The target is a metallo-beta-lactamase domain-containing protein from the SAR116 cluster. The site lies across several of its strands and their neighboring loops, where aromatic and aliphatic side chains sit beside polar ones.

Target sequence, possibly one domain of the protein: MAVKNSMARQGQLSWLKLQHPGGCYGYRIDAGGKRFCYLTDNEYDQGQFAQLVDFTAGADLVIWDGMFTNDEQASKAGWGHSSIEQGIDFYQNTDIKRLMITHHAPFRHDDMLAKLEKKLPQGMIFAKDQLRIML

Starting design, a 69-residue minibinder with three helices: MSERQLSILIRILAGIVDPPAYGPFSEEEEMEIFREVLKEFGVPPEMAEEIIANQKRRIRERREEAARQ

Modelled complex:
């Protein structure tokens, strides 16, 4: 009796609509016993918390849109991006294993990123010049 | 799904530009592989095309941002 292996049948892709001008999707990949979530191009608010907690439950890695700090975000309503601090709060109040902040604002220099990185919880990192995902 | 297919899926969903480090395929070939992977996941054709269009837009926007440096 031959055992047939279907890697595609062991994987699952899920998606939900995010808050972004023109519309955008967040994605969840379940494959190989790992869960990976992309939440870029989302303007996060607390009204999304319950839905996003469900979407990211048990995730090994979440990609977060931390284009702004909270202070910067006050003048950027409607741009369709989130803050670094929102990502920290989300990470600390969920069971996700790692959260990577990406989509940095063009004006955010390397020395500013280094200072902000010192404030990140263990399990969070900033994406570098070349994105590399180790799952 | 193969490791190669998973790598392509992750990169396209993340909007990674200039991905030569991950394989020998052209962008057109990678997008066709992405379409096949969406089909294998059971994504309806209309939704698959919407996802593809969205990811092409994300990649283009990221390239334009990088080029403005």
């Amino acid at each position: 009796m031959a055992v047939k292996n279907s890697m595609a049948r062991q994987g699952q892709l899920s998606w939900l609509k995010l808050q972004h001008p023109g519309g955008c999707y967040g994605y969840r990949i379940d494959a190989g016993g790992k869960r990976f979530c992309y939440l870029t191009d989302n303007e996060y608010d607390q009204g999304q918390f319950a839905q996003l907690v469900d979407f990211t439950a048990g995730a090994d890695l979440v990609i977060w849109d931390g284009m702004f700090t909270n202070d910067e975000q006050a003048s950027k309503a409607g741009w369709g991006h989130s803050s670094i601090e929102q990502g920290i709060d989300f990470y600390q109040n969920t069971d996700i294993k790692r959260l990577m902040i990406t989509h940095h604002a063009p004006f955010r220099h390397d020395d500013m990123l280094a200072k902000l990185e010192k404030k990140l919880p263990q399990g969070m990192i900033f994406a570098k010049d070349q994105l590399r995902i180790m799952l | 799904m193969s490791e190669r297919q998973l790598s392509i899926l992750i990169r396209i969903l993340a909007g990674i530009v200039d991905p030569p480090a991950y394989g020998p395929f052209s962008e057109e070939e990678e997008m066709e592989i992405f379409r096949e992977v969406l089909k294998e996941f059971g994504v309806p054709p209309e939704m698959a095309e919407e996802i593809i269009a969205n990811q092409k837009r994300r990649i283009r926007e990221r390239r334009e941002e990088a080029a403005r440096q």

At the start, the binder's first helix rests on target Tyr27, Ile29 and Tyr38, its second meets target Gly11 to Leu13, and its third runs from target Trp15 and Tyr25 to Asp41 and His103. Each trial makes two replacements in the running best, the best design so far. All structures and binding outcomes here are computed predictions, not measurements.

## Trial 1: I16M and R58Y

Binder Ile16 touches target Leu131. Binder Arg58 lies against target Cys24, hydrogen-bonds to the backbone of Tyr25 and Thr40, and forms a salt bridge with Asp41.

The predicted effect of I16M and R58Y is to reduce binding relative to the starting design. No reliable bound structure emerges. Tyrosine cannot supply arginine's charge, a plausible cause, though either replacement could be responsible.

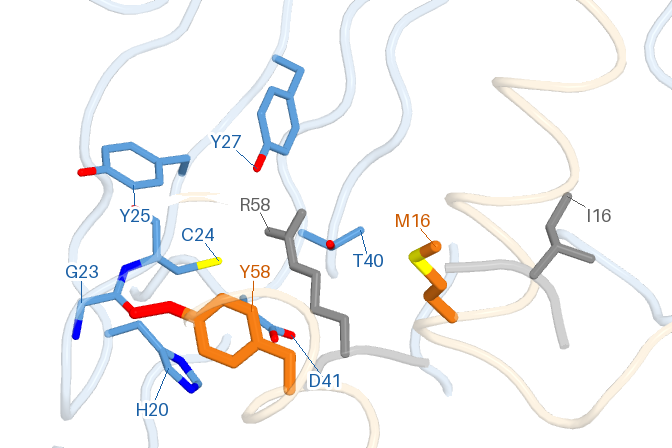
R58Y and I16M, with target Tyr25, Thr40 and Asp41; in close-ups, old side chains are gray, new ones orange and target residues blue. The close-ups each come from a single predicted structure, whose polar contacts are dashed; only those that persist from model to model count as bonds in the text.

## Trial 2: L13V and N54Y

Binder Leu13, in the first helix, sits against target Tyr27, Ile29 and Tyr38. Binder Asn54, in the third, only grazes the target around Cys24.

This variant is expected to bind less tightly than the running best. Its placement is uncertain, so new contacts cannot be read. Valine may be too short for the hydrophobic patch, or tyrosine too bulky at position 54.

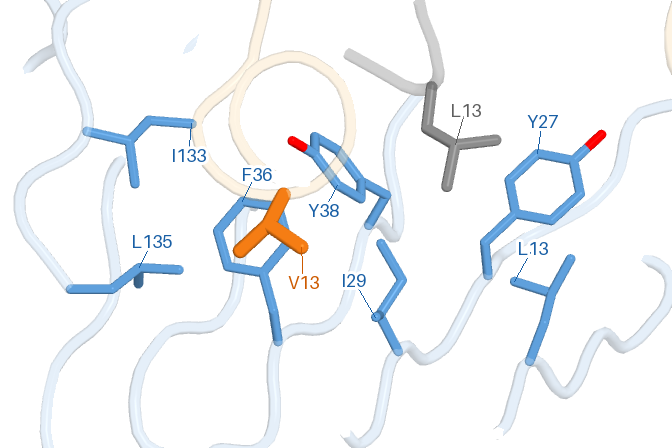
L13V laid onto the earlier design's pose, near target Tyr27, Ile29 and Tyr38.

## Trial 3: L13A and R57H

Binder Leu13, on that same patch, now becomes alanine. Binder Arg57, which skims target Gly22 and Gly23, becomes histidine.

With L13A and R57H, the binder is predicted to grip the target worse. Again there is no dependable bound arrangement. Both trials that shorten Leu13 lose, suggesting that its reach matters, although neither isolates it.

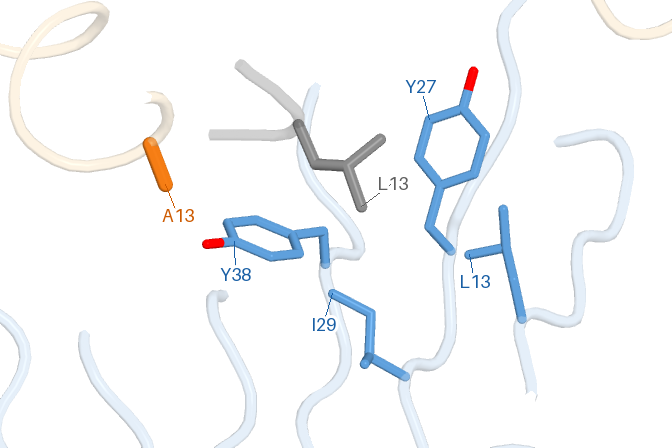
L13A superimposed on the earlier design's pose, with target Tyr27, Ile29 and Tyr38.

## Trial 4: L6I and E50G

Binder Leu6, in the first helix, has no consistent target contact. Binder Glu50, in the third, leans on target Tyr25 and hydrogen-bonds to it.

Here is the computed call for L6I and E50G: binding is down. The variant cannot be placed with confidence. Glycine removes the side chain that met the tyrosine and tends to destabilize helices, making E50G the likelier cause.

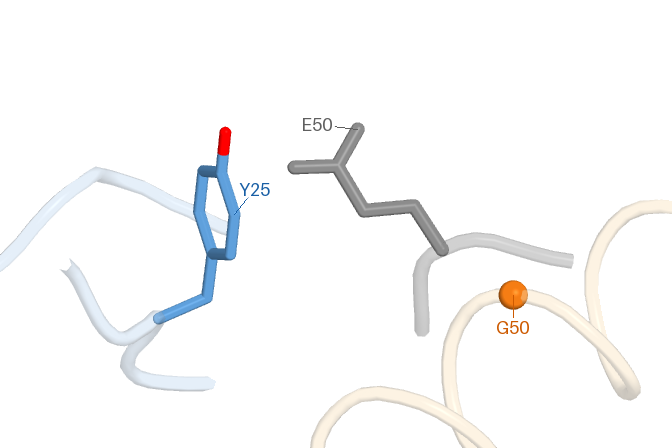
E50G beside target Tyr25.

## Trial 5: I51M and A66L

Both positions lie in the binder's third helix. Ile51 touches target Tyr27, while Ala66 has no lasting partner.

The binder with I51M and A66L is predicted to bind more avidly than the running best, and both replacements carry forward. Met51 spreads across target Trp15, Tyr25 and Tyr27, and Leu66 reaches target Pro106. Flexible methionine suits an uneven aromatic surface, and the added hydrophobic contact at the two positions probably outweighs the losses: binder Gln55 leaves target Tyr27, and binder Arg62 gives up its salt bridge to target Asp41.

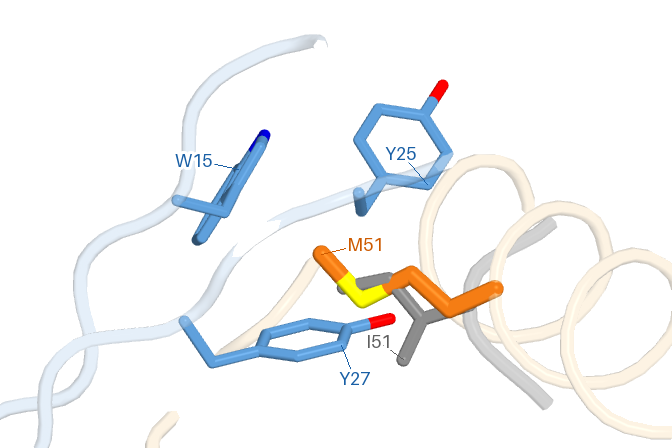
I51M with target Trp15, Tyr25 and Tyr27.

## Trial 6: I16E and N54H

In the new running best, loop residue Ile16 has no regular target contact. Binder Asn54 hydrogen-bonds to the backbone of target Gly23 and rests on Cys24 and Tyr25.

In this model, I16E and N54H appear to leave the binder worse at binding the target. Glu16 touches target Gln130, while His54 keeps the bond to target Gly23 but loses Cys24. These contacts do not clearly explain the decline.

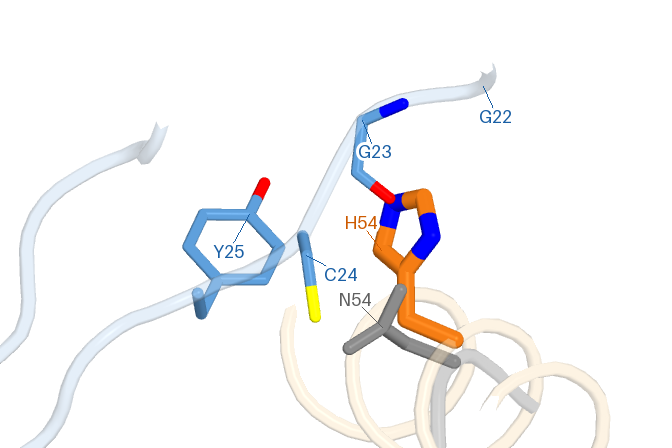
N54H beside target Gly22, Gly23, Cys24 and Tyr25.

## Trial 7: R11Y and D18P

Binder Arg11, in the first helix, sits close to another positive charge, target Arg132. Binder Asp18, in the following loop, brushes target Asp129.

What this variant does to predicted binding is improve it greatly, and it becomes the running best. Tyr11 lies against target Leu131 and Ile133 and hydrogen-bonds to their backbone, while the backbone of Pro18 bonds to target Gln130. Each replacement removes a charge from near a like one, and proline may also stiffen the loop. Less repulsion and a closer fit probably both help, but the credit cannot be divided.

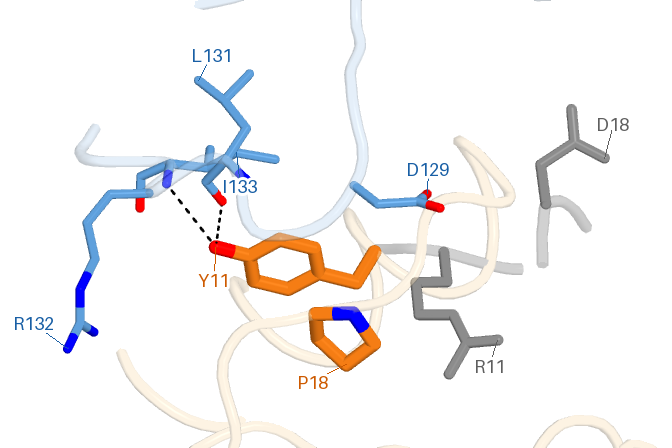
R11Y and D18P with target Asp129, Leu131, Arg132 and Ile133.

## Trial 8: L9K and P19H

Binder Leu9, in the first helix, contacts target Ile29, and loop residue Pro19 contacts target Gln130.

The L9K and P19H variant is expected to bind far less tightly than the running best. His19 still meets target Gln130, but Lys9 finds no stable partner. Trading a hydrophobic contact for a charge is a likely cost, and losing proline may also loosen the loop.

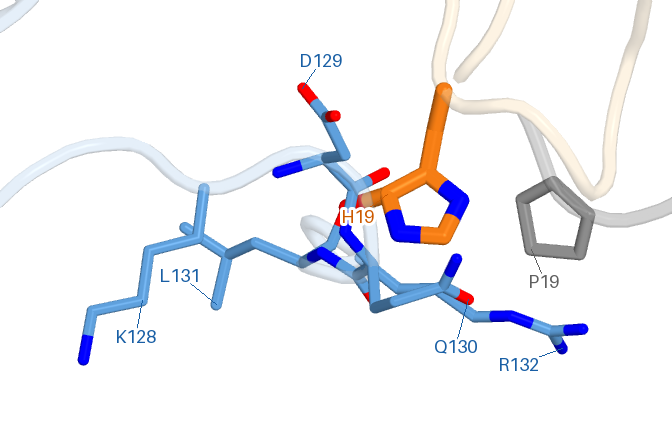
P19H near target Lys128 to Arg132, with the old binder laid onto the new pose.

## Trial 9: F41L and R62L

Binder Phe41, in the second helix, covers target Ala8, Gly11, Gln12, Leu13 and Ile29, and its backbone bonds to Ser6. Binder Arg62 touches target His103 and bonds to the backbone of His104.

With F41L and R62L, the modelled binder grips the target far worse. Leu41 retains only target Gln12, Leu13 and Ile29, and Leu62 hardly reaches target His103. Leucine seems to match neither the ring's breadth nor arginine's long polar reach, and either loss could dominate.

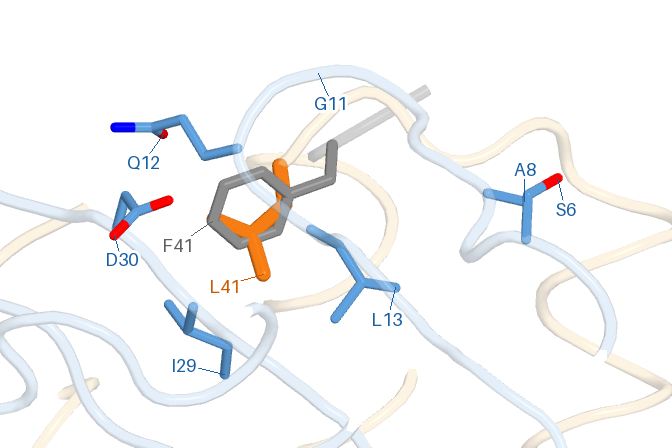
F41L among target Ser6, Ala8, Gly11, Gln12, Leu13 and Ile29.

## Trial 10: L9F and V43A

Binder Leu9 rests on target Ile29. Binder Val43, in the loop before the third helix, lightly touches target Ser6, Leu13 and Trp15.

Here is the prediction for L9F and V43A: binding is down. Phe9 keeps target Ile29, while Ala43 no longer reaches target Trp15. Hydrogen bonds to target Gln130 and Gly23 disappear elsewhere, so the size changes may shift how the binder sits.

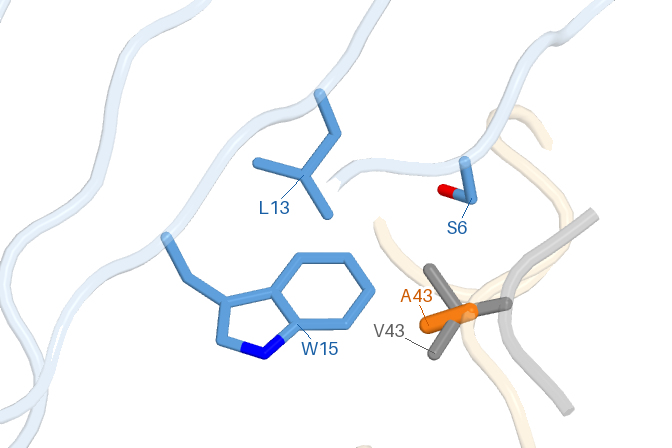
V43A with target Ser6, Leu13 and Trp15.

## Trial 11: N54H and E65A

Binder Asn54 now bonds to the backbone of target Gly23 and Tyr25. Further along the third helix, Glu65 hydrogen-bonds to target His81.

This binder is expected to bind about as avidly as the running best, which stays in place. His54 keeps the bond to target Gly23 and touches Cys24 and Tyr25, while Ala65 grazes target Pro106. The bond to target His81 looks dispensable. Histidine also seems tolerated, pointing to I16E as the problem in trial 6, though the surrounding design has changed.

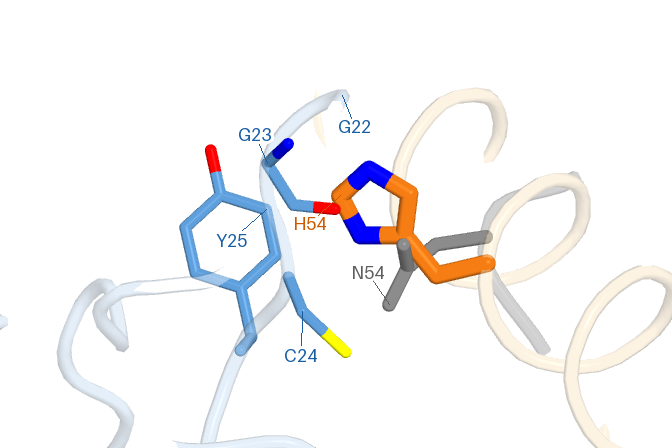
N54H against target Gly22 to Tyr25.

## Trial 12: E40A and V43L

Binder Glu40, in the second helix, just reaches target Ala8. Binder Val43 makes glancing contact with target Ser6, Leu13 and Trp15.

In this model, E40A and V43L appear to leave the binder worse at binding. Leu43 settles onto target Leu13 and Trp15, but binder Phe41 loses target Ile29, and binder Gly42 loses its backbone bond to target Ser6. The larger side chain may gain its contacts by displacing its neighbors.

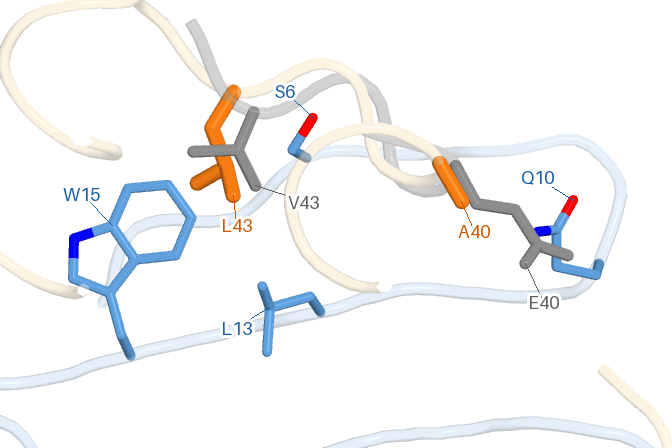
V43L and E40A with target Ser6, Gln10, Leu13 and Trp15.

## Trial 13: E65M and Q69N

Binder Glu65 bonds to target His81, and Gln69, at the binder's tip, touches target Pro106.

What this variant does to predicted binding is essentially nothing, so neither replacement is kept. Met65 lies on target His103 and Pro106, while the shorter Asn69 falls out of contact. Gains and losses may cancel, or these positions may matter little.

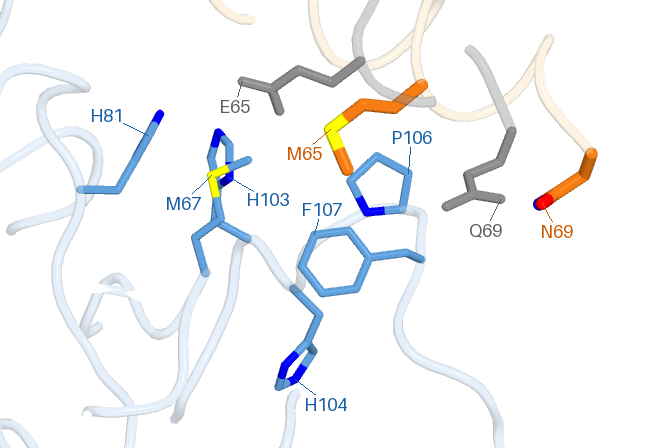
E65M and Q69N near target His81, His103 and Pro106.

## Trial 14: E50W and R58F

Binder Glu50 hydrogen-bonds to target Tyr25. Binder Arg58 pairs with target Asp41, bonds to the backbone of Tyr25 and Thr40, and touches Cys24 and Tyr38.

The E50W and R58F variant is predicted to bind far less tightly than the running best. Trp50 rests on target Cys24 and Tyr25, and Phe58 on target His103, but the hydrogen bonds and salt bridge at these positions are gone. Aromatic bulk is apparently a poor substitute for that polar network.

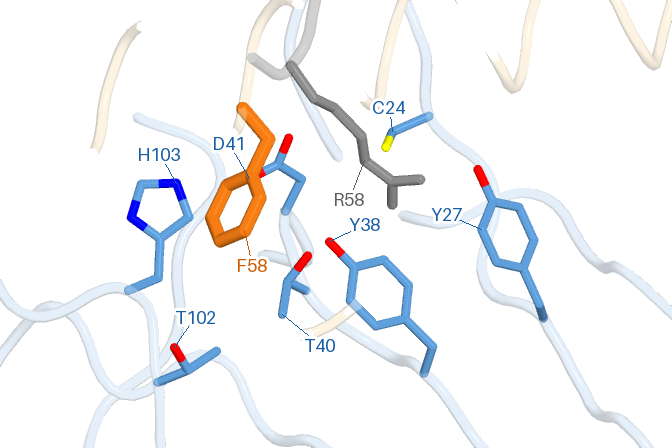
R58F with target Cys24, Tyr38, Thr40, Asp41 and His103.

## Trial 15: N54R and R58K

Binder Asn54 bonds to the backbone of target Gly23 and Tyr25. One helical turn away, Arg58 holds its network around target Asp41.

With N54R and R58K, the binder's computed grip on the target is worse. Lys58 bonds to target Tyr38 and Thr40 but lacks the salt bridge. Arg54 bonds to the backbone of target Gly22 and Gly23, yet sits near the like charge of target Lys17. That repulsion may hurt, and lysine probably cannot engage as many partners at once as arginine's branched tip.

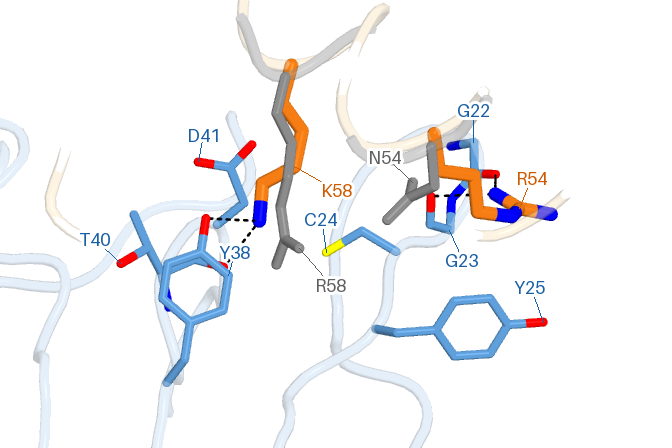
R58K and N54R with target Gly22, Gly23, Tyr38, Thr40 and Asp41.

## Trial 16: E3I and P18S

Binder Glu3, early in the first helix, skims target Leu135. The backbone of binder Pro18 bonds to target Gln130.

Here is the modelled call for E3I and P18S: binding is sharply down. Ile3 makes no persistent contact, and Ser18 only brushes target Asp129. Contacts along the first helix also rearrange. A more flexible loop could be responsible, though E3I may contribute.

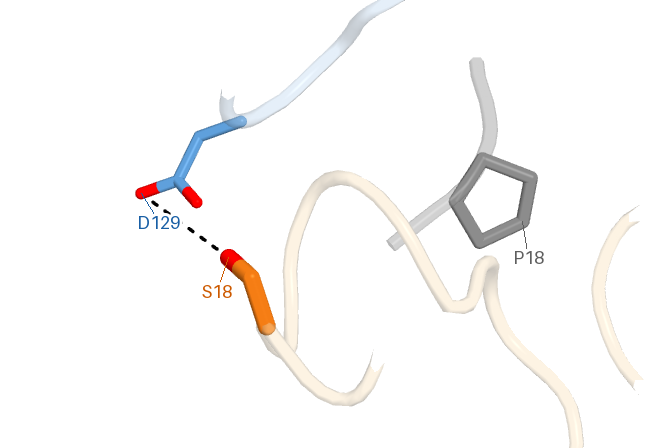
P18S near target Asp129, with the old binder laid onto the new pose.

## Trial 17: A14L and V17K

Binder Ala14, in the first helix, scarcely reaches target Tyr38, Ile63 and Thr102. Binder Val17, in the loop, touches target Asp129 and uses its backbone to bond to Asp129 and Gln130.

The binder with A14L and V17K is expected to bind more avidly than the running best, and both replacements are kept. Leu14 nestles against target Ile63, Met100 and Thr102, probably filling space that alanine left empty. Lys17 preserves the backbone bonds and also lies along target Gln130. Its charge may suit target Asp129, although no salt bridge appears. Binder Pro18 loses its hydrogen bond, suggesting that any benefit of proline lies more in loop shape.

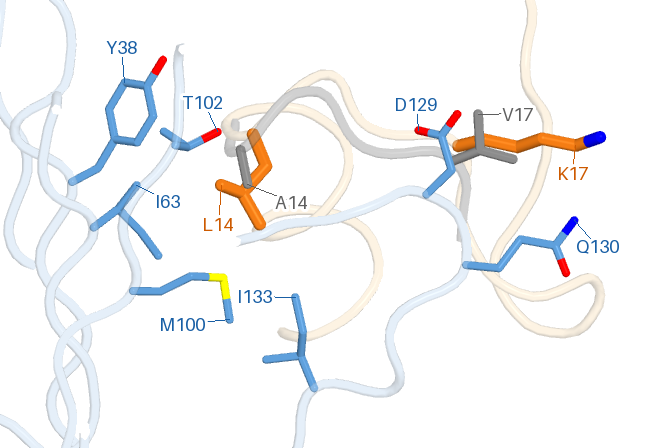
A14L and V17K with target Ile63, Met100, Thr102, Asp129 and Gln130.

## The design and its target

The overall best design comes from trial 17. It carries R11Y, A14L, V17K, D18P, I51M and A66L, and is predicted to bind far better than the start, with a confidently modelled interface.

Its sequence: MSERQLSILIYILLGIKPPPAYGPFSEEEEMEIFREVLKEFGVPPEMAEEMIANQKRRIRERREELARQ

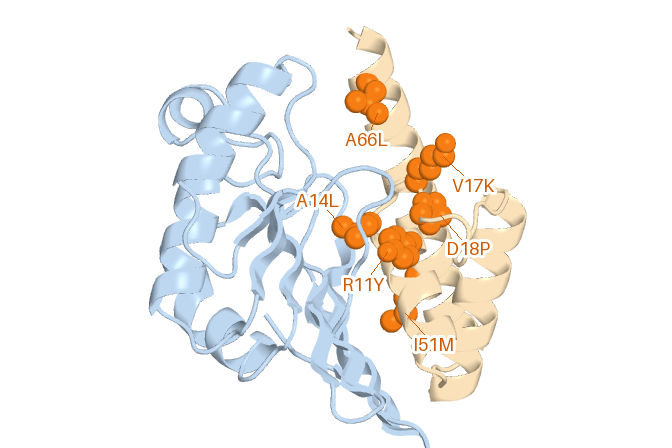
The whole final complex, with the target pale blue, the binder pale orange and side chains that differ from the start as orange spheres.

Because replacements came in pairs, preferences at single positions remain inferences. Across the target's strands, the predictions favor well-fitted hydrophobic side chains on the binder: leucines at 9, 13 and 14, phenylalanine at 41, and methionine at 51 against target Trp15, Tyr25 and Tyr27. Binder Leu66 extends this coverage to target Pro106. Beside the target loop from Asp129 to Ile133, they favor binder Tyr11, which both packs and hydrogen-bonds, and a loop bearing Lys17, Pro18 and Pro19.

Along the binder's third helix, they favor keeping polar partners: Glu50 for target Tyr25, Arg62 for target His103 and His104, and especially Arg58 for target Asp41 and the nearby backbone. Binder position 54 seems to accept asparagine or histidine, and 65 and 69 look forgiving. The predictions argue against placing like charges together, shrinking or charging the hydrophobic core of the interface, resizing binder Val43, and trading a hydrogen-bond network for aromatic bulk.